The target was a DUF1902 domain-containing protein from Sutterellaceae, with the sequence: MEYRVGSEGWTEAAKAGLPLFCDVSARWDPEANVFVAESEDFLPAFACVAESPTWEGLGKELDAVFSDALESVLGYQESLPRLTHRIRAA

The starting binder was a nanobody (VHH), with the sequence: EVQLVESGGGVVQPGGSLRLSCAASGFTLGDYAMAWYRQAAGIERELIASISSGRAFMYVDSVKGRFTISRDNSENTMYLQMNSLRAEDTGLYYCARDFLRSGGMTYWGQGTLVTVSS

The predicted pose of the binder on its target:
């Protein structure tokens, strides 16, 4: 059972160590030659964006930004919960 | 020593644009996560945008689509491009290093003032 970031009670679930997920839309930007991924699940706190020239790199950038967003919203945690990004082509 | 100096603030009409700069010294800016904060009168500083040491970005809802954070590693400088400015954007803008480290030290600049008024 995974909790969607931004859903009712999600921060309590996160502090309890339960797994989370974010919906992510991704597209190729032909002018910048990168994949661009966006998620609005952390709103109203943050919109998150990641870019990479490779799909694998995009996943790494998403992990980094979601870790930062979680820490910002939740404050100090001894360990962050698992967060899965569910990517759709836009 | 770590030093951050903001510049580029000023008075602008609603709908206008400004570009803020954060010149860093004492460290390589591109090795760190960096952020912009703003402080309106009577309110605590609030995070508005951040950039990772890679290519990951966060924006608060109120600036999403209007503000863009970026950096130029060759000039050791971070930028905030602010478009479609609103009166609510008025405040003192700070750049910060290590902004998410609970229990750690956040490094701040002195701030640059942005006033949006008709």
């Amino acid at each position: 059972m995974e909790y969607r970031v931004g859903s009712e009670g999600w921060t309590e679930a996160a502090k309890a160590g339960l797994p989370l997920f974010c919906d992510v839309s991704a597209r190729w930007d032909p002018e910048a030659n990168v994949f661009v991924a966006e998620s609005e699940d952390f709103l109203p706190a943050f919109a998150c964006v990641a870019e990479s020239p490779t799909w694998e790199g995009l996943g790494k950038e998403l992990d980094a930004v979601f870790s930062d967003a979680l820490e910002s919203v939740l404050g100090y945690q001894e360990s962050l919960p698992r967060l899965t990004h569910r990517i759709r082509a836009a | 020593e770590v030093q951050l100096v903001e510049s580029g603030g000023g008075v602008v009409q609603p709908g206008g644009s400004l570009r803020l700069s954060c010149a860093a010294s004492g460290f390589t800016l591109g090795d760190y996560a960096m952020a912009w904060y703003r402080q309106a009168a009577g309110i605590e500083r609030e995070l508005i945008a951040s950039i990772s040491s890679g290519r990951a970005f966060m924006y608060v809802d109120s600036v999403k689509g209007r503000f863009t954070i970026s950096r130029d590693n060759s000039e050791n400088t971070m930028y905030l491009q602010m478009n479609s400015l609103r009166a609510e954007d008025t405040g003192l803008y700070y750049c910060a290093r290590d902004f998410l480290r609970s229990g750690g030290m956040t490094y701040w600049g002195q701030g640059t003032l942005v006033t949006v008024s008709s």

The site comprised a target strand (A47 to E51), an acidic helix face (E61 to S72) and loop residues including E40, F46 and Y76. In the binder's CDR2, R55, F57 and Y59 paired backbone to backbone with the strand, while A56 and M58 lay against the helix. Framework residues covered the loop around target F46, and CDR3 reached the far end of the helix. Numbering is sequential along each chain and follows no antibody scheme.

All structures and binding effects were computed, not measured. Each mutant was built on, and compared with, the best design so far, termed the template.

The first mutant combined S52R and F57R, and the predicted result was a large loss of binding. R52 formed a salt bridge with target D68, and R57 formed one with target E51 while keeping its backbone bond to V49. However, the phenylalanine's packing against the strand disappeared, binder R55 lost its own bridge to E51, and M58 left target V65. The new charge pairs apparently did not repay what they displaced.

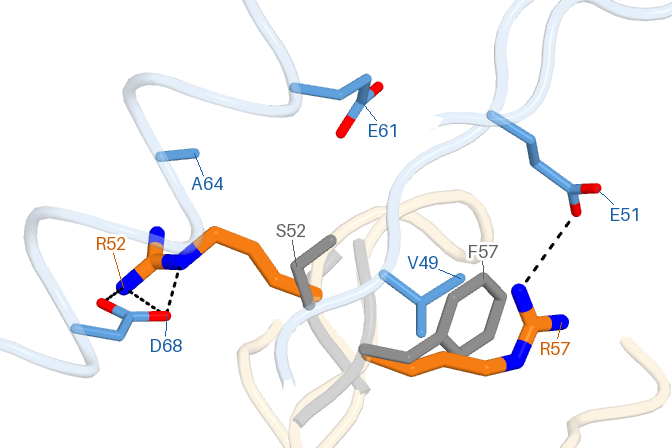
F57R and S52R near target V49, E51 and D68, with old side chains gray, new ones orange and target residues blue. Here and below, any dashes link polar atoms that lie close in one sampled model; a bond that most other predictions lack is treated as absent in the text.

With R55E, F57T and L100P, the modelled interaction suffered severely. No reliable pose emerged, so any explanation rests on the old contacts. Glutamate would face target E51 with a like charge, threonine would cover less of V49, and proline could distort CDR3 beside the helix.

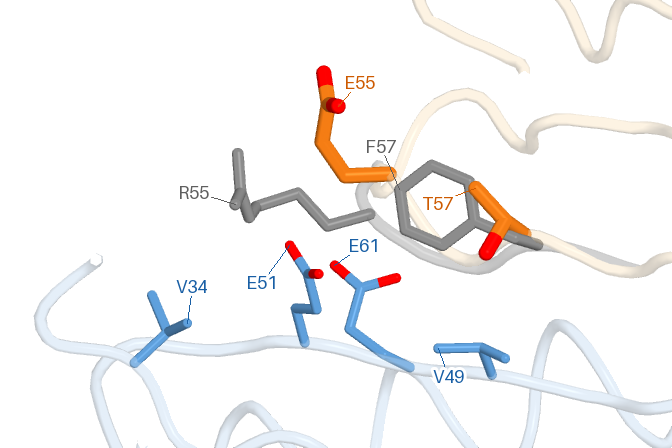
R55E and F57T laid onto the template's pose, near target V49, E51 and E61.

Relative to the template, the A56I, M58G and L100K mutant probably bound far worse, and its placement was uncertain. M58 had spanned target F46, V65, D68 and A69, a largely nonpolar patch that glycine would leave bare, while isoleucine may have crowded the helix.

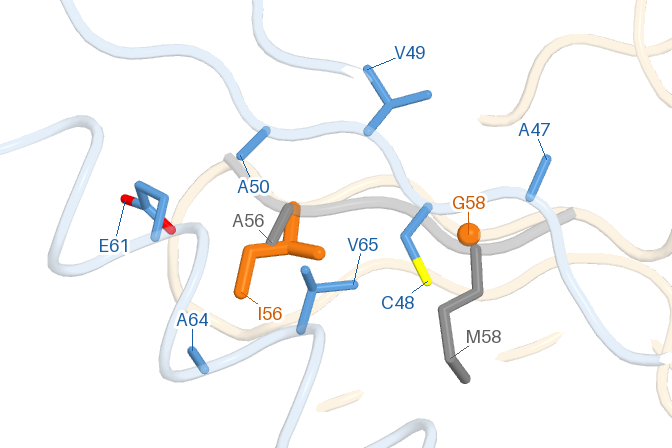
A56I and M58G laid onto the template's pose, near target V49, E61 and V65.

Pairing S52F with R55K gave a large predicted loss and no dependable structure. S52 had only grazed target E61, and a phenyl ring may not have fitted there. Lysine kept the charge at 55 but lacked the flat guanidinium group that can offer target E51 two hydrogen bonds.

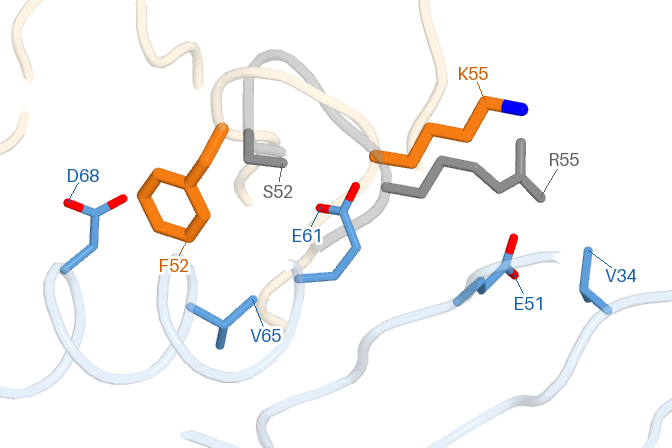
R55K and S52F near target E51, E61 and D68.

With A33G and L100H, the computed interaction benefited, and both mutations entered the template. The contacts did not explain the gain. Position 33, in CDR1, had no stable contact with the target before or after, and histidine only brushed target E71 and S72, whereas leucine had rested on D68 and S72.

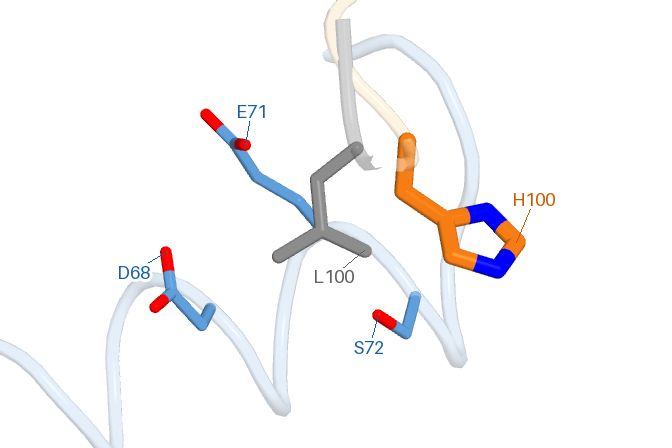
L100H beside target D68, E71 and S72.

A mutant carrying R55G, F57R and H100L probably bound far worse than this template. Its pose was unresolved, but glycine removed the side chain that had paired with target E51, and arginine replaced the ring lying on V49. Leucine at 100 had sat well in the starting complex, making the CDR2 mutations the likelier cause.

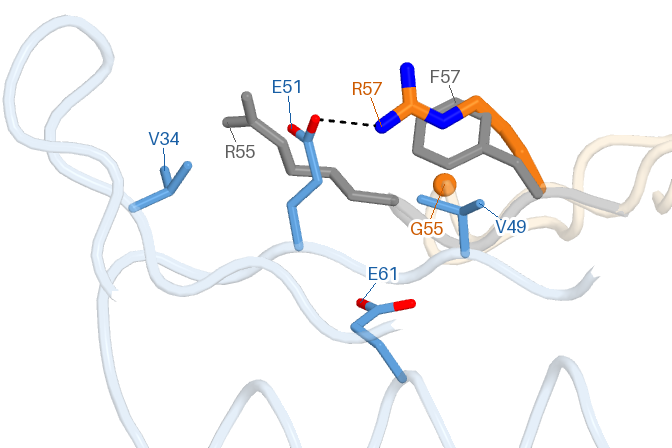
F57R and R55G near target V49, E51 and E61.

For R55G, Y59L and R101E, the prediction was a heavy loss, without a settled binding mode. Two salt bridges were forfeited, from R55 to target E51 and from R101 to target E71. Glutamate at 101 may also have been repelled by the acidic helix.

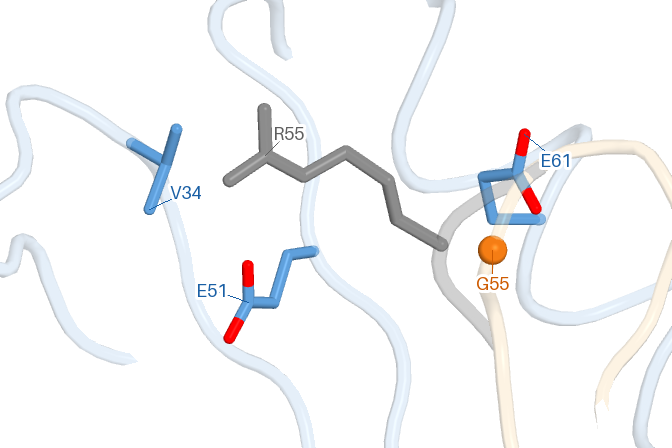
R55G near target V34, E51 and E61.

Under R55N, F57K and H100L, the predicted interaction suffered greatly, and no trustworthy complex was obtained. Neutral asparagine could not replace the salt bridge to target E51. Lysine supplied a charge two positions along, but its flexible chain was presumably a poor substitute for the ring over target V49.

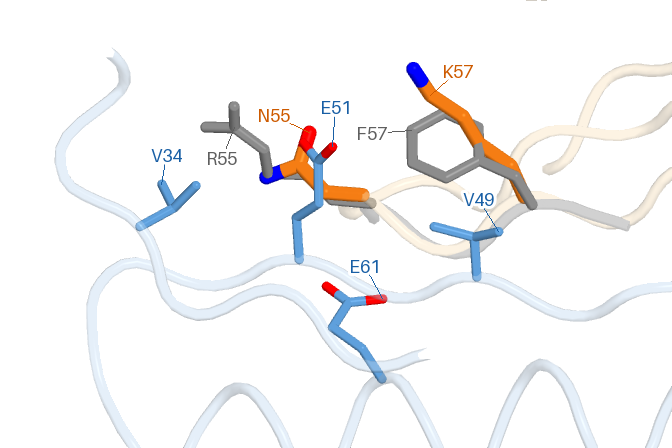
R55N and F57K near target V49, E51 and E61.

The A56T and Y59W mutant probably bound much more weakly, and could not be placed reliably. A56 had fitted against target E61 and V65, where a branched side chain may have lacked room. Y59 had bonded to target A47 through its backbone, so any harm from tryptophan was perhaps indirect.

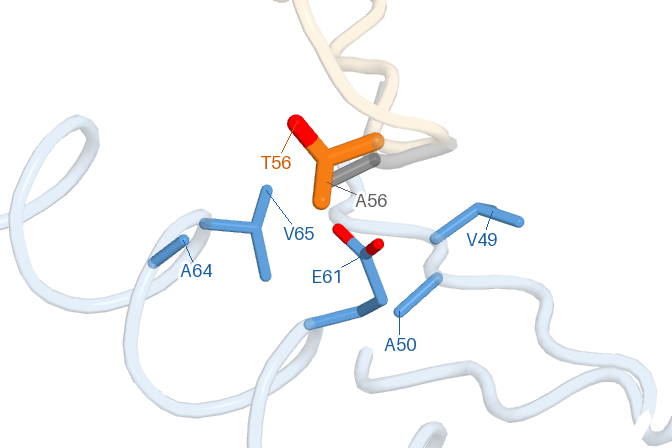
A56T among target V49, E61 and V65.

Combining S52K, M58L and R101Y produced a predicted loss, though a less severe one. K52 reached target D68, and L58 kept the methionine's contacts with target F46, D68 and A69 while adding V65. Binder S50 also gained a hydrogen bond to D68, and A56 met target A64. Y101, however, gave up the salt bridge to target E71 and found no lasting partner, which may have outweighed these additions.

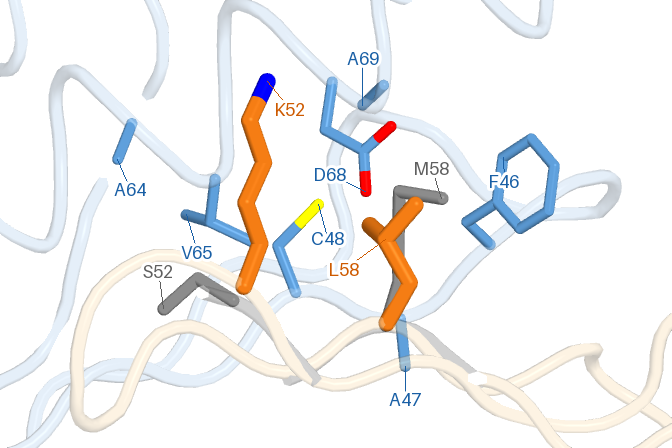
M58L and S52K near target F46, V65, D68 and A69.

With R55K, A56Y and F99Y, the modelled interaction suffered badly, leaving the pose undetermined. F99 had only skimmed target D68, so CDR2 seemed the likelier source. Tyrosine was probably too large for the alanine's place against target E61 and V65, and lysine may have altered the pairing with E51.

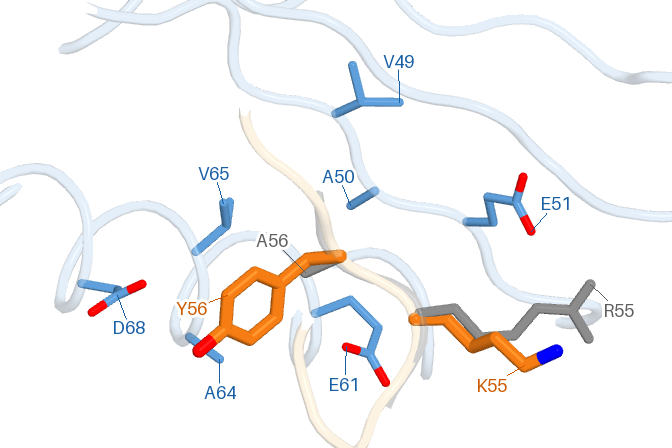
R55K and A56Y near target E51, E61 and V65.

Relative to the template, the G54Y and Y59D mutant probably bound far worse. No convincing pose was found. G54, at the edge of target E61, may have allowed a turn that larger residues disfavor, while aspartate replaced a good strand former with a poor one opposite target A47.

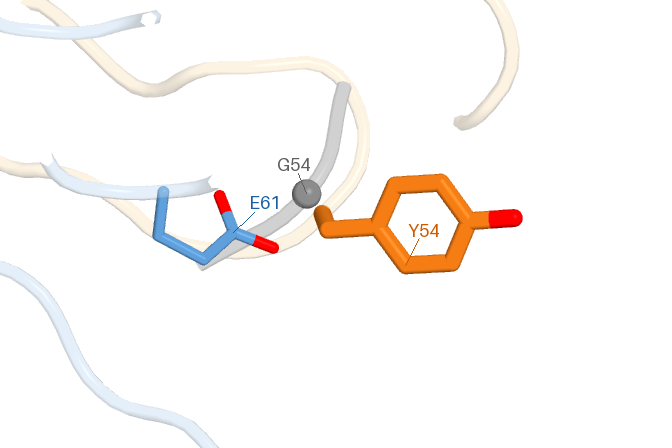
G54Y laid onto the template's pose, beside target E61.

For A56N, F57T and Y59F, the computed result was a large loss, with no secure placement. Asparagine brought a larger, polar group toward target V65, and threonine offered less surface than phenylalanine to target V49 and E51. Together they could have loosened the hold on both helix and strand.

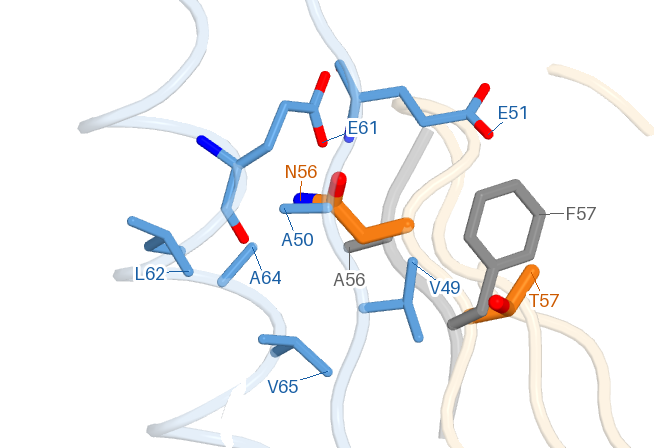
A56N and F57T laid onto the template's pose, near target V49, E51, E61 and V65.

When A56P accompanied Y59F, the predicted interaction suffered sharply and the geometry was uncertain. Proline constrains the backbone and may have disrupted the flanking bonds from R55 and F57 to the target strand. Y59F removed only a hydroxyl, but was never tested alone.

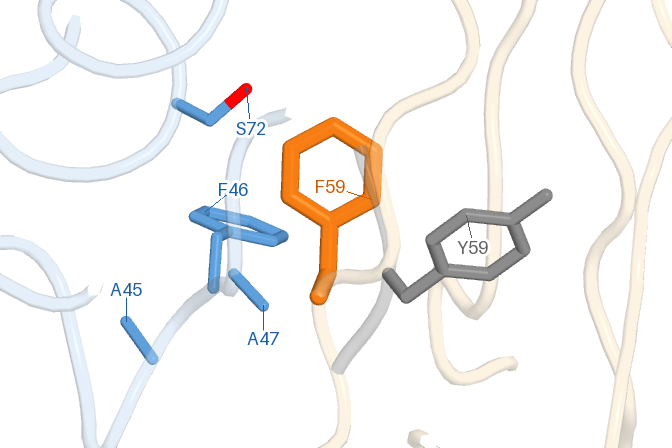
Y59F laid onto the template's pose, near target A45, F46 and A47.

The H100N and S102M mutant probably bound about as well as the template, which was retained. Both original residues had made only marginal contact. N100 formed hydrogen bonds with target S72 and the backbone of D68, and M102 lay against target Y76. The cost of desolvating or ordering these side chains may have offset the new contacts.

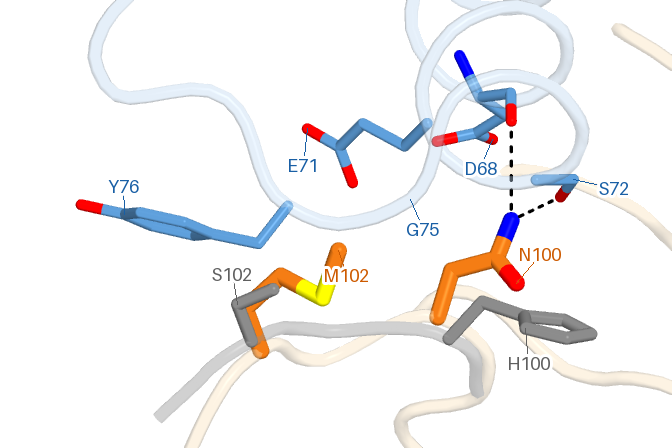
H100N and S102M beside target D68, S72 and Y76.

Together, S52G, R55V and Y59R gave a steep predicted loss and no credible pose. Valine could not form a salt bridge with target E51, and an arginine at 59, opposite target A47, was presumably too distant to take over. Glycine at 52 may also have slackened CDR2.

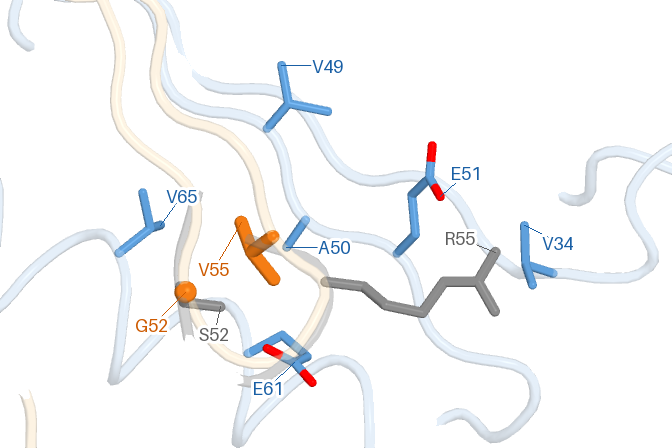
R55V and S52G laid onto the template's pose, near target E51, E61 and V65.

With H100L, G103Q and M105E, the modelled interaction benefited greatly, and all three mutations were carried forward. Leucine settled against target D68, E71 and S72, where histidine had made glancing contact. The backbones of binder R101 and S102 gained hydrogen bonds to target E71, and R101 came to rest on target Y76. Since Q103 only brushed D68 and position 105 made no persistent contact before or after, these two may have acted by reshaping CDR3. No single mutation could be credited.

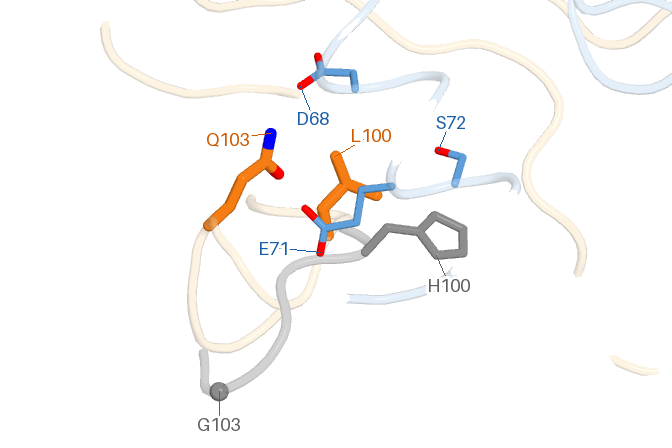
H100L and G103Q beside target D68, E71 and S72.

Against this template, the Y59K and R101W mutant probably bound far worse, and its orientation was unclear. A bulky indole at 101 may have disturbed the fit to target E71 and Y76, while lysine removed the aromatic side chain from the residue paired with target A47.

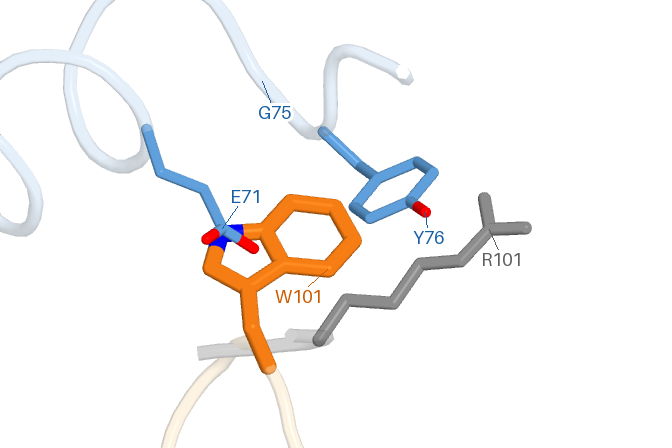
R101W laid onto the template's pose, near target E71, G75 and Y76.

For G54A, R55K and F99R, the predicted result was a large loss without a well-defined complex. Alanine may have strained the turn near target E61, and arginine, although near target D68, brought no evident rescue. Every mutant containing R55K fared badly, suggesting that charge alone did not satisfy target E51, although each carried other mutations.

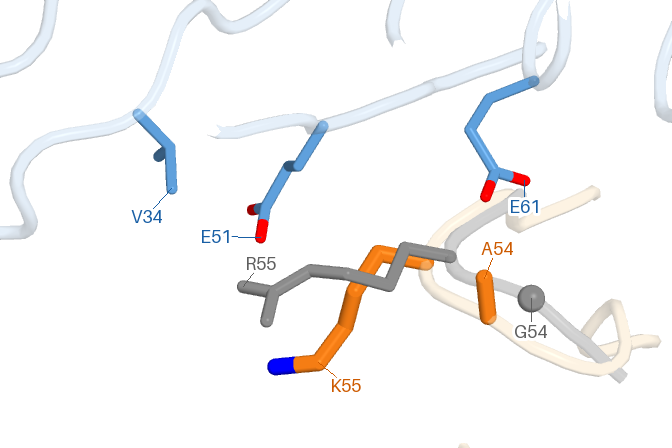
R55K and G54A near target V34, E51 and E61.

The best design of the series carried A33G, G103Q and M105E, with leucine restored at 100, and was predicted to bind far better than the start. Its sequence was: EVQLVESGGGVVQPGGSLRLSCAASGFTLGDYGMAWYRQAAGIERELIASISSGRAFMYVDSVKGRFTISRDNSENTMYLQMNSLRAEDTGLYYCARDFLRSQGETYWGQGTLVTVSS

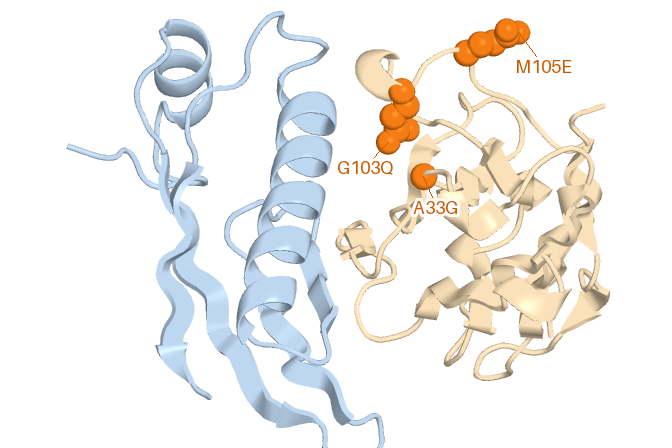
The final complex, with the target pale blue, the binder pale orange and the side chains that differ from the start as orange spheres.

Overall, the predictions favored a binder whose CDR2 extended the target strand through backbone bonds at 55, 57 and 59. The preferred side chains were arginine at 55 for target E51, a small residue at 56 against the helix, aromatic rings at 57 and 59, and a hydrophobic chain at 58 between target F46 and the helix. Framework contacts were never varied: binder L47 and V60 met target F46, binder D61 met target L43 and P44, and binder K64 paired with target E40. In CDR3, the favored arrangement placed leucine at 100 on the helix and R101 and S102 against target E71 and Y76, accompanied by Q103, E105 and, in CDR1, G33.

The predictions argued against bulk at 52, 54 or 56, proline within the paired strand, and replacement of R55, F57, Y59 or R101. Because mutations always came in groups, these preferences remain inferences. Extra contacts or positive charge did not in themselves improve predicted binding to this acidic site, and gains came only where CDR2 was left intact.